# Mutating a nanobody against a nucleotidyltransferase domain

A tryptophan, set among leucines and glutamates on a largely helical surface, marks the site on our target, a polymerase beta nucleotidyltransferase domain-containing protein from Pseudomonadota. The binder is a nanobody. All structures and outcomes here come from computation, not experiment.

Target: MELQLVRDVFESEPDLELAILIGSRQRGTATPASDWDFAIQWARYLGFAETLAATERLRHRLAKGLDVAPARIDLIDLAAARLAIRAVVAEEGRLLKGDGTRAWSHFLTRTWRELEDWAWESEHAA

Starting nanobody: QVQLQESGGGLVQAGDSLRLSCAASGRTSSIKSVGWFRQAPGKEREFVAASGRNTYYADSVKGRFTISRNNAKNTVYLQMNSLKPEDTAVYYCVASPLRLTLGAGTSAAYAYWGQGTQVTVSS

Computed backbone of the complex, before any changes:
């Protein structure tokens, strides 16, 4: 039920390419006090200021739909996320928007390529 | 930097069983998930089975196919029972450095692909 509300909010955002549930609510270990953790990706044509404004608008819309304070919504922008976080999203994330799209395929490919590069560097570090 | 080589394909009758093997070589320590995709003539590649954090199967093969692996031998198996003509396809072994869960059915998640082995099931 709550996930359908979340999906509806994400689907109403025309510039949002990807939305993925992560964290305790994805793992099934959440309590009512747990935050809502999402990874997101905006369309590339949004500039930095536009992305910040869209992210804050989305946080408030999710908070309203879920009837929680905005501070309880954690949105991780995949364009700025470190490899470790991207790997968790690729491995465990529940895709809520962007299934079957080039954005999702590109994200998966980019993430495993960087993991391979990192593993190579770790093996050959002095 | 991982090479995958399938074997065990062939021509069989409907109702028969067949076991596919996939030998992995190269930098196999980076492999966290393995699986199988197939492509029938004129169709898109489709997910068959994967072994990552858990084991996943396409609905069309559940109860008939079993994926297993022997990490010491760097080998992945697909046991295919009760074969049907619609199982006719080229079967590809796949591997990923991601330890996949819900996304195991997405072809873009797999870094390494074998050359494929033909399975033909006649009626």
């Amino acid at each position: 039920m709550e996930l359908q509300l979340v999906r509806d909010v994400f689907e109403s955002e025309p510039d949002l390419e990807l939305a993925i549930l992560i964290g305790s609510r994805q793992r099934g270990t959440a309590t009512p006090a747990s935050d809502w953790d999402f990874a997101i990706q905006w369309a590339r044509y949004l500039g930095f200021a536009e992305t910040l404004a869209a992210t804050e608008r989305l946080r408030h819309r999710l908070a309203k739909g879920l009837d929680v304070a905005p501070a309880r919504i954690d949105l991780i922008d995949l364009a700025a996320a470190r490899l470790a976080i991207r790997a968790v999203v690729a491995e465990e994330g529940r895709l809520l928007k962007g299934d079957g799209t080039r954005a999702w395929s590109h994200f998966l490919t980019r993430t495993w390529r960087e993991l391979e590069d990192w593993a190579w560097e770790s093996e050959h570090a002095a | 930097q991982v090479q995958l080589q399938e074997s065990g394909g062939g021509l069989v009758q409907a109702g028969d069983s067949l076991r596919l093997s996939c030998a992995a070589s190269g930098r196999t320590s980076s492999i966290k998930s393995v699986g199988w995709f197939r492509q029938a003539p004129g169709k898109e590649r489709e997910f068959v089975a994967a072994s990552g954090r858990n084991t996943y199967y396409a609905d069309s093969v559940k109860g008939r196919f079993t994926i297993s692996r022997n990490n010491a031998k760097n080998t992945v198996y697909l046991q295919m029972n009760s074969l049907k003509p619609e199982d006719t396809a080229v079967y590809y072994c796949v591997a990923s450095p991601l330890r996949l869960t819900l996304g195991a059915g997405t072809s873009a998640a797999y870094a390494y692909w074998g050359q494929g082995t033909q399975v033909t099931v006649s009626s």

Numbering runs sequentially along each chain, without an antibody scheme, and every mutation is in the binder. At the start, its CDR3 loop covers that tryptophan, target Trp112, and reaches target Glu91, while CDR1 and CDR2 meet other glutamates.

1. Q: Would tyrosine in place of Ser30 be expected to raise or lower binding relative to the start? A: Lower it sharply, the prediction says. This CDR1 serine hydrogen-bonds to target Glu116, whereas tyrosine lies against target Ala119 and Glu123 and bonds to the latter. The new contacts apparently cannot replace the short polar link.

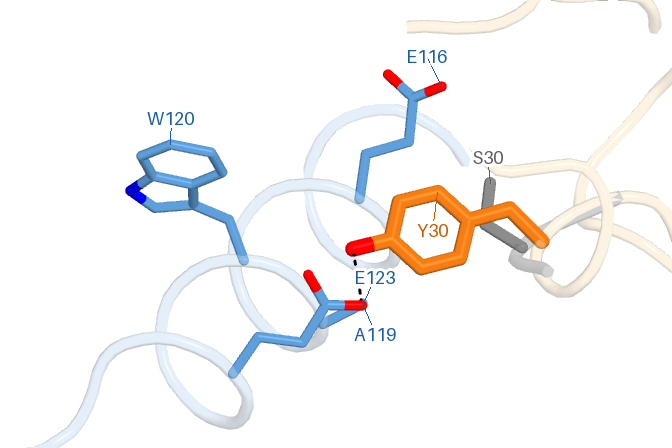
Tyrosine (orange) in place of Ser30 (gray), with target Glu116, Ala119 and Glu123 (blue). Throughout, dashed lines are the polar contacts of just the one model drawn; only those that persist from model to model count as bonds in the text.

2. Q: Would arginine in place of Leu98, asparagine in place of Leu102 and histidine in place of Ala109 hurt the binder's grip? A: Yes, predicted binding weakens greatly. In CDR3, Leu98 nestles among target Ala90, Glu91, Trp112 and Leu115, and Leu102 rests on target Arg94. The mutant cannot be placed reliably, perhaps because a charge enters a greasy hollow.

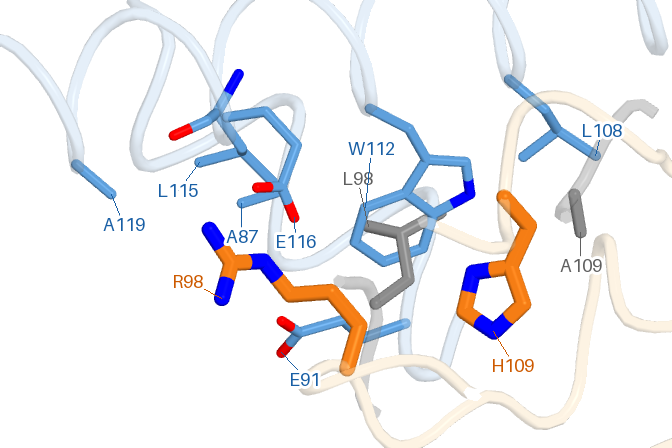
Arginine and histidine in place of Leu98 and Ala109, with target Glu91, Trp112 and Leu115.

3. Q: Do histidine in place of Arg27, alanine in place of Leu98 and arginine in place of Thr101 compromise binding? A: Yes, severely, as modelled. Arg27 forms a salt bridge with target Glu123, Thr101 bonds to the backbone of target Glu91, and alanine would probably underfill the leucine's hollow. The new contacts are too uncertain to assign blame.

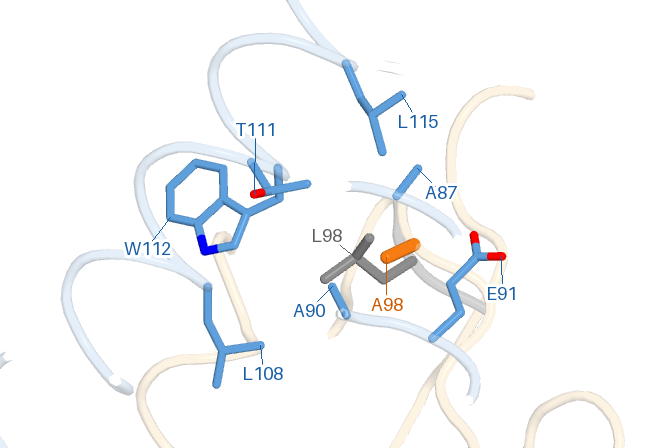
Alanine in place of Leu98, overlaid on the earlier pose, with target Ala90, Trp112 and Leu115.

4. Q: Are serine in place of Arg53, glutamate in place of Pro97 and asparagine in place of Leu100 together beneficial, detrimental or neutral? A: Highly detrimental, by prediction. Arg53 in CDR2 pairs with target Glu92, and Pro97 sits against target Trp112 and Glu116. No dependable arrangement emerges, but this acidic surface plausibly disfavors a more negative binder.

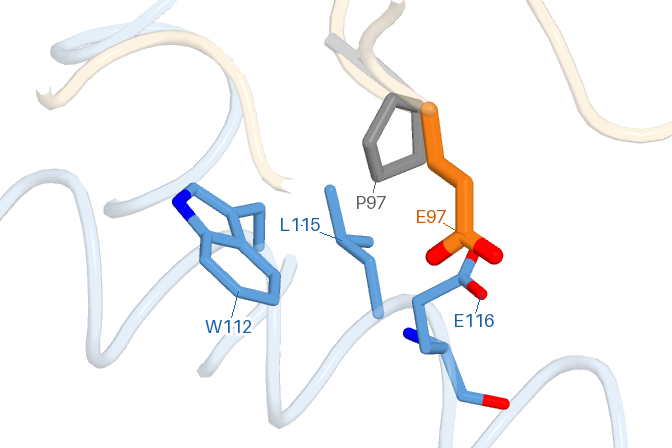
Glutamate in place of Pro97, overlaid on the earlier pose, with target Trp112 and Glu116.

5. Q: What is the expected effect of tyrosines in place of Leu98 and Thr101, with glutamate in place of Tyr112? A: Negative, and strongly so. Binder Tyr112 hydrogen-bonds to target Glu116, which glutamate could repel, and the new rings may crowd CDR3. Both ideas are inferences, since the mutant's position is unresolved.

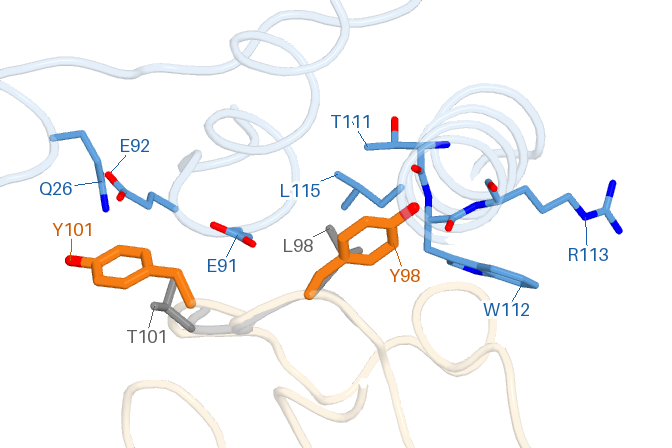
Tyrosines in place of Leu98 and Thr101, overlaid on the earlier pose, with target Glu91 and Trp112.

6. Q: Which is predicted to bind more strongly, the starting design or a mutant with phenylalanine in place of Arg99, serine in place of Thr101 and glycine in place of Leu102? A: The mutant appears stronger, as modelled. Positions 99 and 101 keep their hydrogen bonds to target Glu91. The leucine's contact with target Arg94 goes, while binder Gly102 and Gly103 now bond backbone to backbone with that same glutamate. Glycine's flexibility may let the loop settle closer, though no mutation is tested alone. All three carry forward into the best design so far.

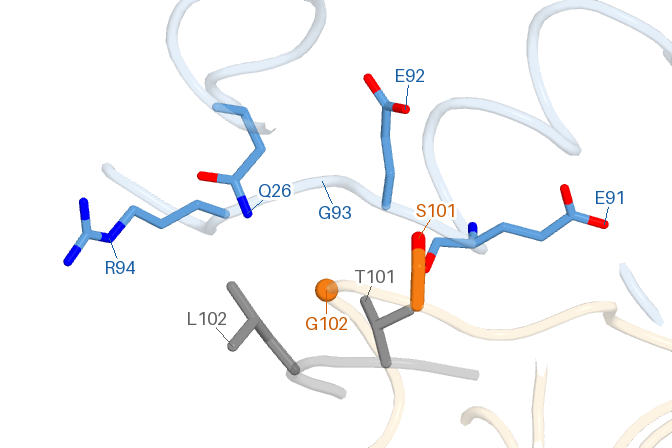
Glycine and serine in place of Leu102 and Thr101, with target Glu91 and Arg94.

7. Q: Relative to this new design, would histidine in place of Arg27, alanine in place of Pro97 and glycine in place of Ala111 raise or lower predicted binding? A: A steep fall is expected. Arg27 pairs with target Glu123, while Pro97 and Ala111 lean on target Trp112. The mutant finds no convincing fit, possibly because both charge pairing and packing diminish.

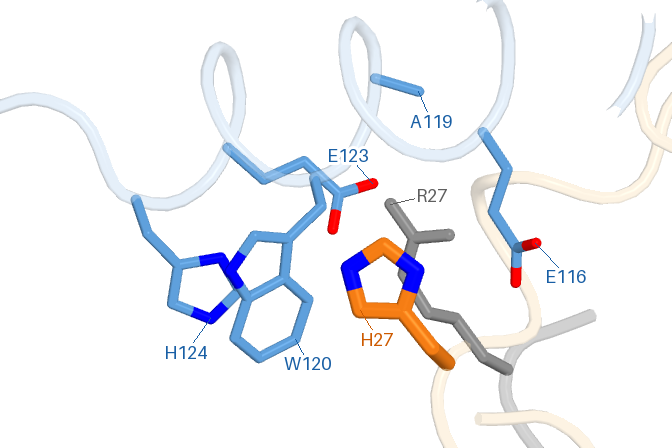
Histidine in place of Arg27, with target Trp120 and Glu123.

8. Q: Would glutamine in place of Ala108 hurt the binder's grip? A: Yes, computed binding is far weaker. This CDR3 alanine tucks against target Ser105 and Leu108, and its backbone bonds to target Trp112. This mutation alone leaves the binder's placement in doubt, suggesting little room for a longer, polar side chain.

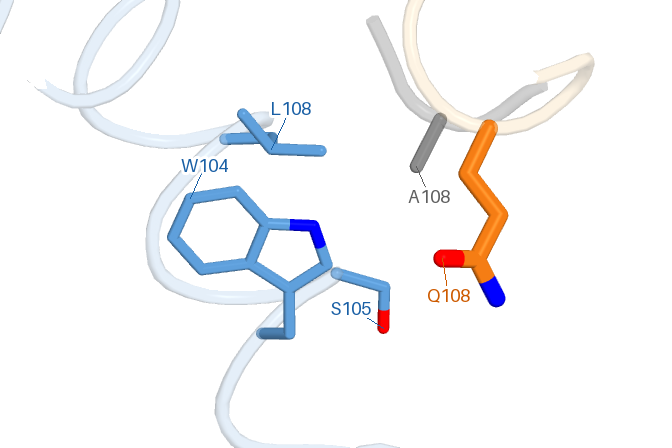
Glutamine in place of Ala108, with target Trp104, Ser105 and Leu108.

9. Q: Do methionine in place of Pro97, asparagine in place of Leu98 and tryptophan in place of Ala108 compromise binding? A: Yes, the predicted loss is large. All three original residues contact target Trp112. Their replacements cannot be located with confidence, but added bulk and polarity could spoil a close nonpolar fit.

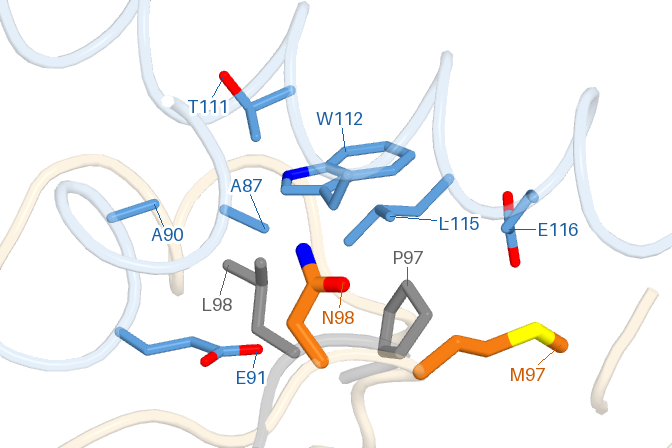
Asparagine and methionine in place of Leu98 and Pro97, overlaid on the earlier pose, with target Trp112 and Leu115.

10. Q: Which label suits tyrosine in place of Arg27, isoleucine in place of Ser29 and proline in place of Leu98: beneficial, detrimental or neutral? A: Very detrimental, as computed. Ser29 only grazes target Glu123, but Arg27 makes a salt bridge there that tyrosine cannot. Proline may also distort CDR3, although no trustworthy structure shows this.

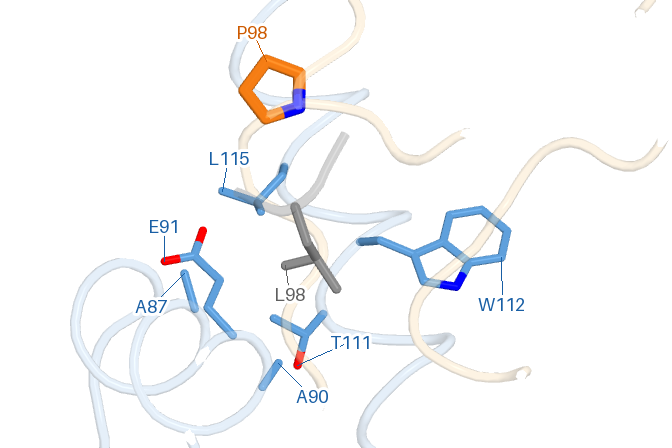
Proline in place of Leu98, overlaid on the earlier pose, with target Ala90, Trp112 and Leu115.

11. Q: What is the predicted effect of tryptophan in place of Gly102? A: Negative. The ring gains packing against target Gln26, Gly93 and Arg94, and binder Arg53 regains its salt bridge with target Glu92. However, binder positions 102 and 103 lose their backbone bonds to target Glu91. The original leucine also lacks those bonds, so bulk here seems to obstruct a more valuable backbone pairing.

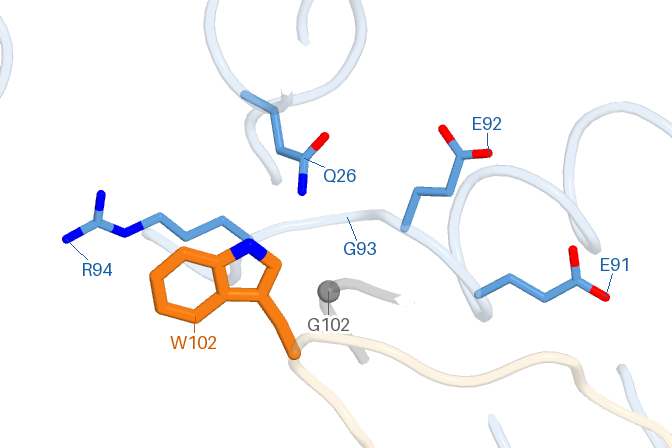
Tryptophan in place of Gly102, with target Gln26, Glu91, Gly93 and Arg94.

12. Q: Which is expected to bind more strongly, the best design so far or a mutant with methionine in place of Leu98, histidine in place of Gly102 and tryptophan in place of Ala109? A: The best design so far, by a wide predicted margin. Histidine may disturb the pairing with target Glu91, and tryptophan may not fit where Ala109 skims target Leu108 and Trp112. The mutant's own contacts remain unknown.

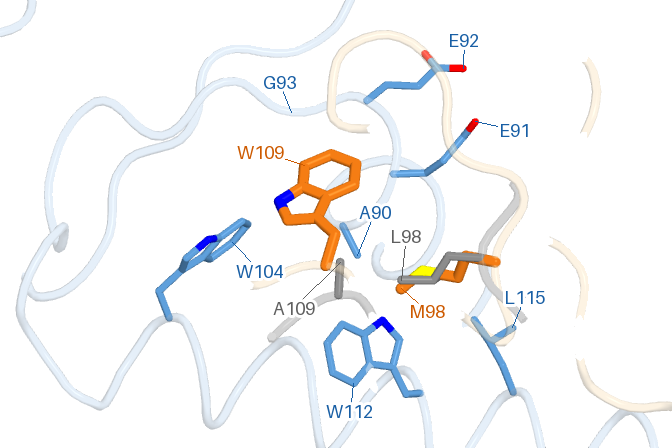
Methionine and tryptophan in place of Leu98 and Ala109, with target Trp104, Trp112 and Leu115.

13. Q: Would asparagine in place of Gly103 be expected to raise or lower binding? A: Raise it, most likely. This CDR3 position keeps its backbone bond with target Glu91, and the new amide hydrogen-bonds to the backbone of target Ala90 and Gly93. That seems to outweigh the packing lost between binder Thr106 and target Leu108. The mutation joins the best design so far.

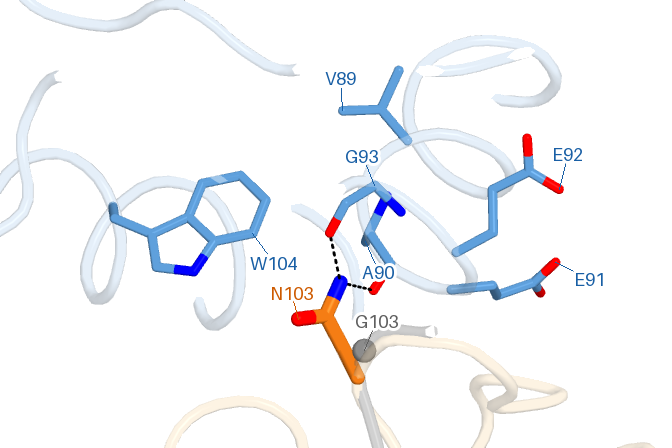
Asparagine in place of Gly103, with target Ala90, Glu91 and Gly93.

14. Q: Would arginines in place of Ser30 and Tyr110, with serine in place of Thr106, hurt the binder's grip? A: Yes, modelled binding drops steeply. Thr106 and Tyr110 only brush the target, whereas Ser30 bonds to target Glu116. No clear binding mode results; arginine, like tyrosine, may be too large at position 30 despite its attractive charge.

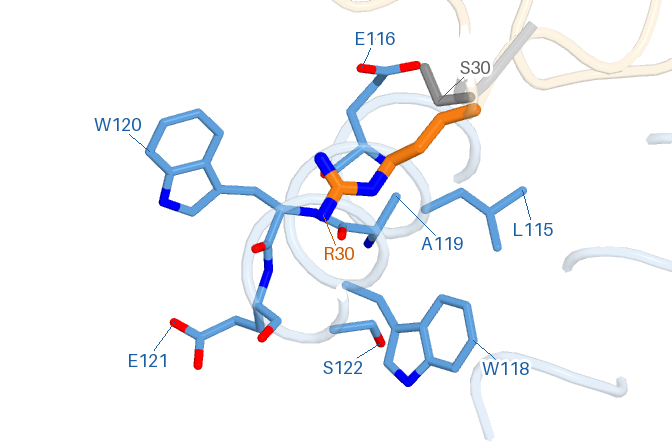
Arginine in place of Ser30, overlaid on the earlier pose, with target Glu116, Ala119 and Trp120.

15. Q: Do arginines in place of Ser30 and Asn103, with tyrosine in place of Leu100, compromise binding? A: Yes, heavily, by prediction. Leu100 makes little contact, but the other mutations remove side chains that bond to target Glu116, Ala90 and Gly93. That loss could explain the result, though the mutant's geometry is uncertain.

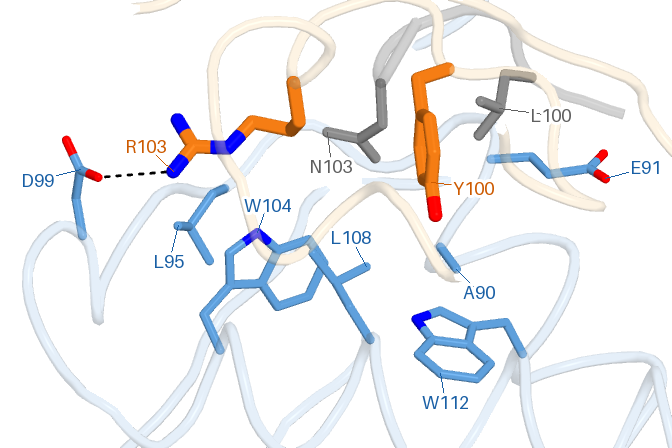
Arginine and tyrosine in place of Asn103 and Leu100, with target Ala90, Glu91 and Trp104.

The best design overall is mutant 13, predicted to bind far better than the start. It carries phenylalanine in place of Arg99, serine in place of Thr101, glycine in place of Leu102 and asparagine in place of Gly103.

Final nanobody: QVQLQESGGGLVQAGDSLRLSCAASGRTSSIKSVGWFRQAPGKEREFVAASGRNTYYADSVKGRFTISRNNAKNTVYLQMNSLKPEDTAVYYCVASPLFLSGNAGTSAAYAYWGQGTQVTVSS

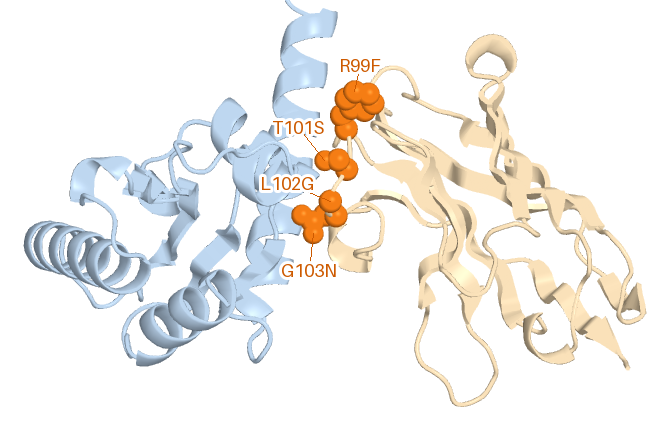
The final complex, with the target pale blue, the binder pale orange and side chains that differ from the start as orange spheres.

What does this target want from a binder? The predictions favor a CDR3 that hydrogen-bonds closely to the backbone around target Glu91, with a small hydroxyl side chain at binder position 101, glycine at 102 and asparagine at 103. Around target Trp112, they favor compact nonpolar residues: binder Pro97, Leu98, Ala108 and Ala111. Of those, only Ala108 is tested alone, although every mutant that replaces Leu98 fares far worse.

The target's glutamates are best met, in these models, by keeping binder Ser30 and Tyr112 for hydrogen bonds and Arg27 and Arg53 for salt bridges, the last pairing with target Glu91 in the final design. The predictions disfavor bulk at binder positions 30, 102 and 108 and, more tentatively, new negative charge near target Glu116.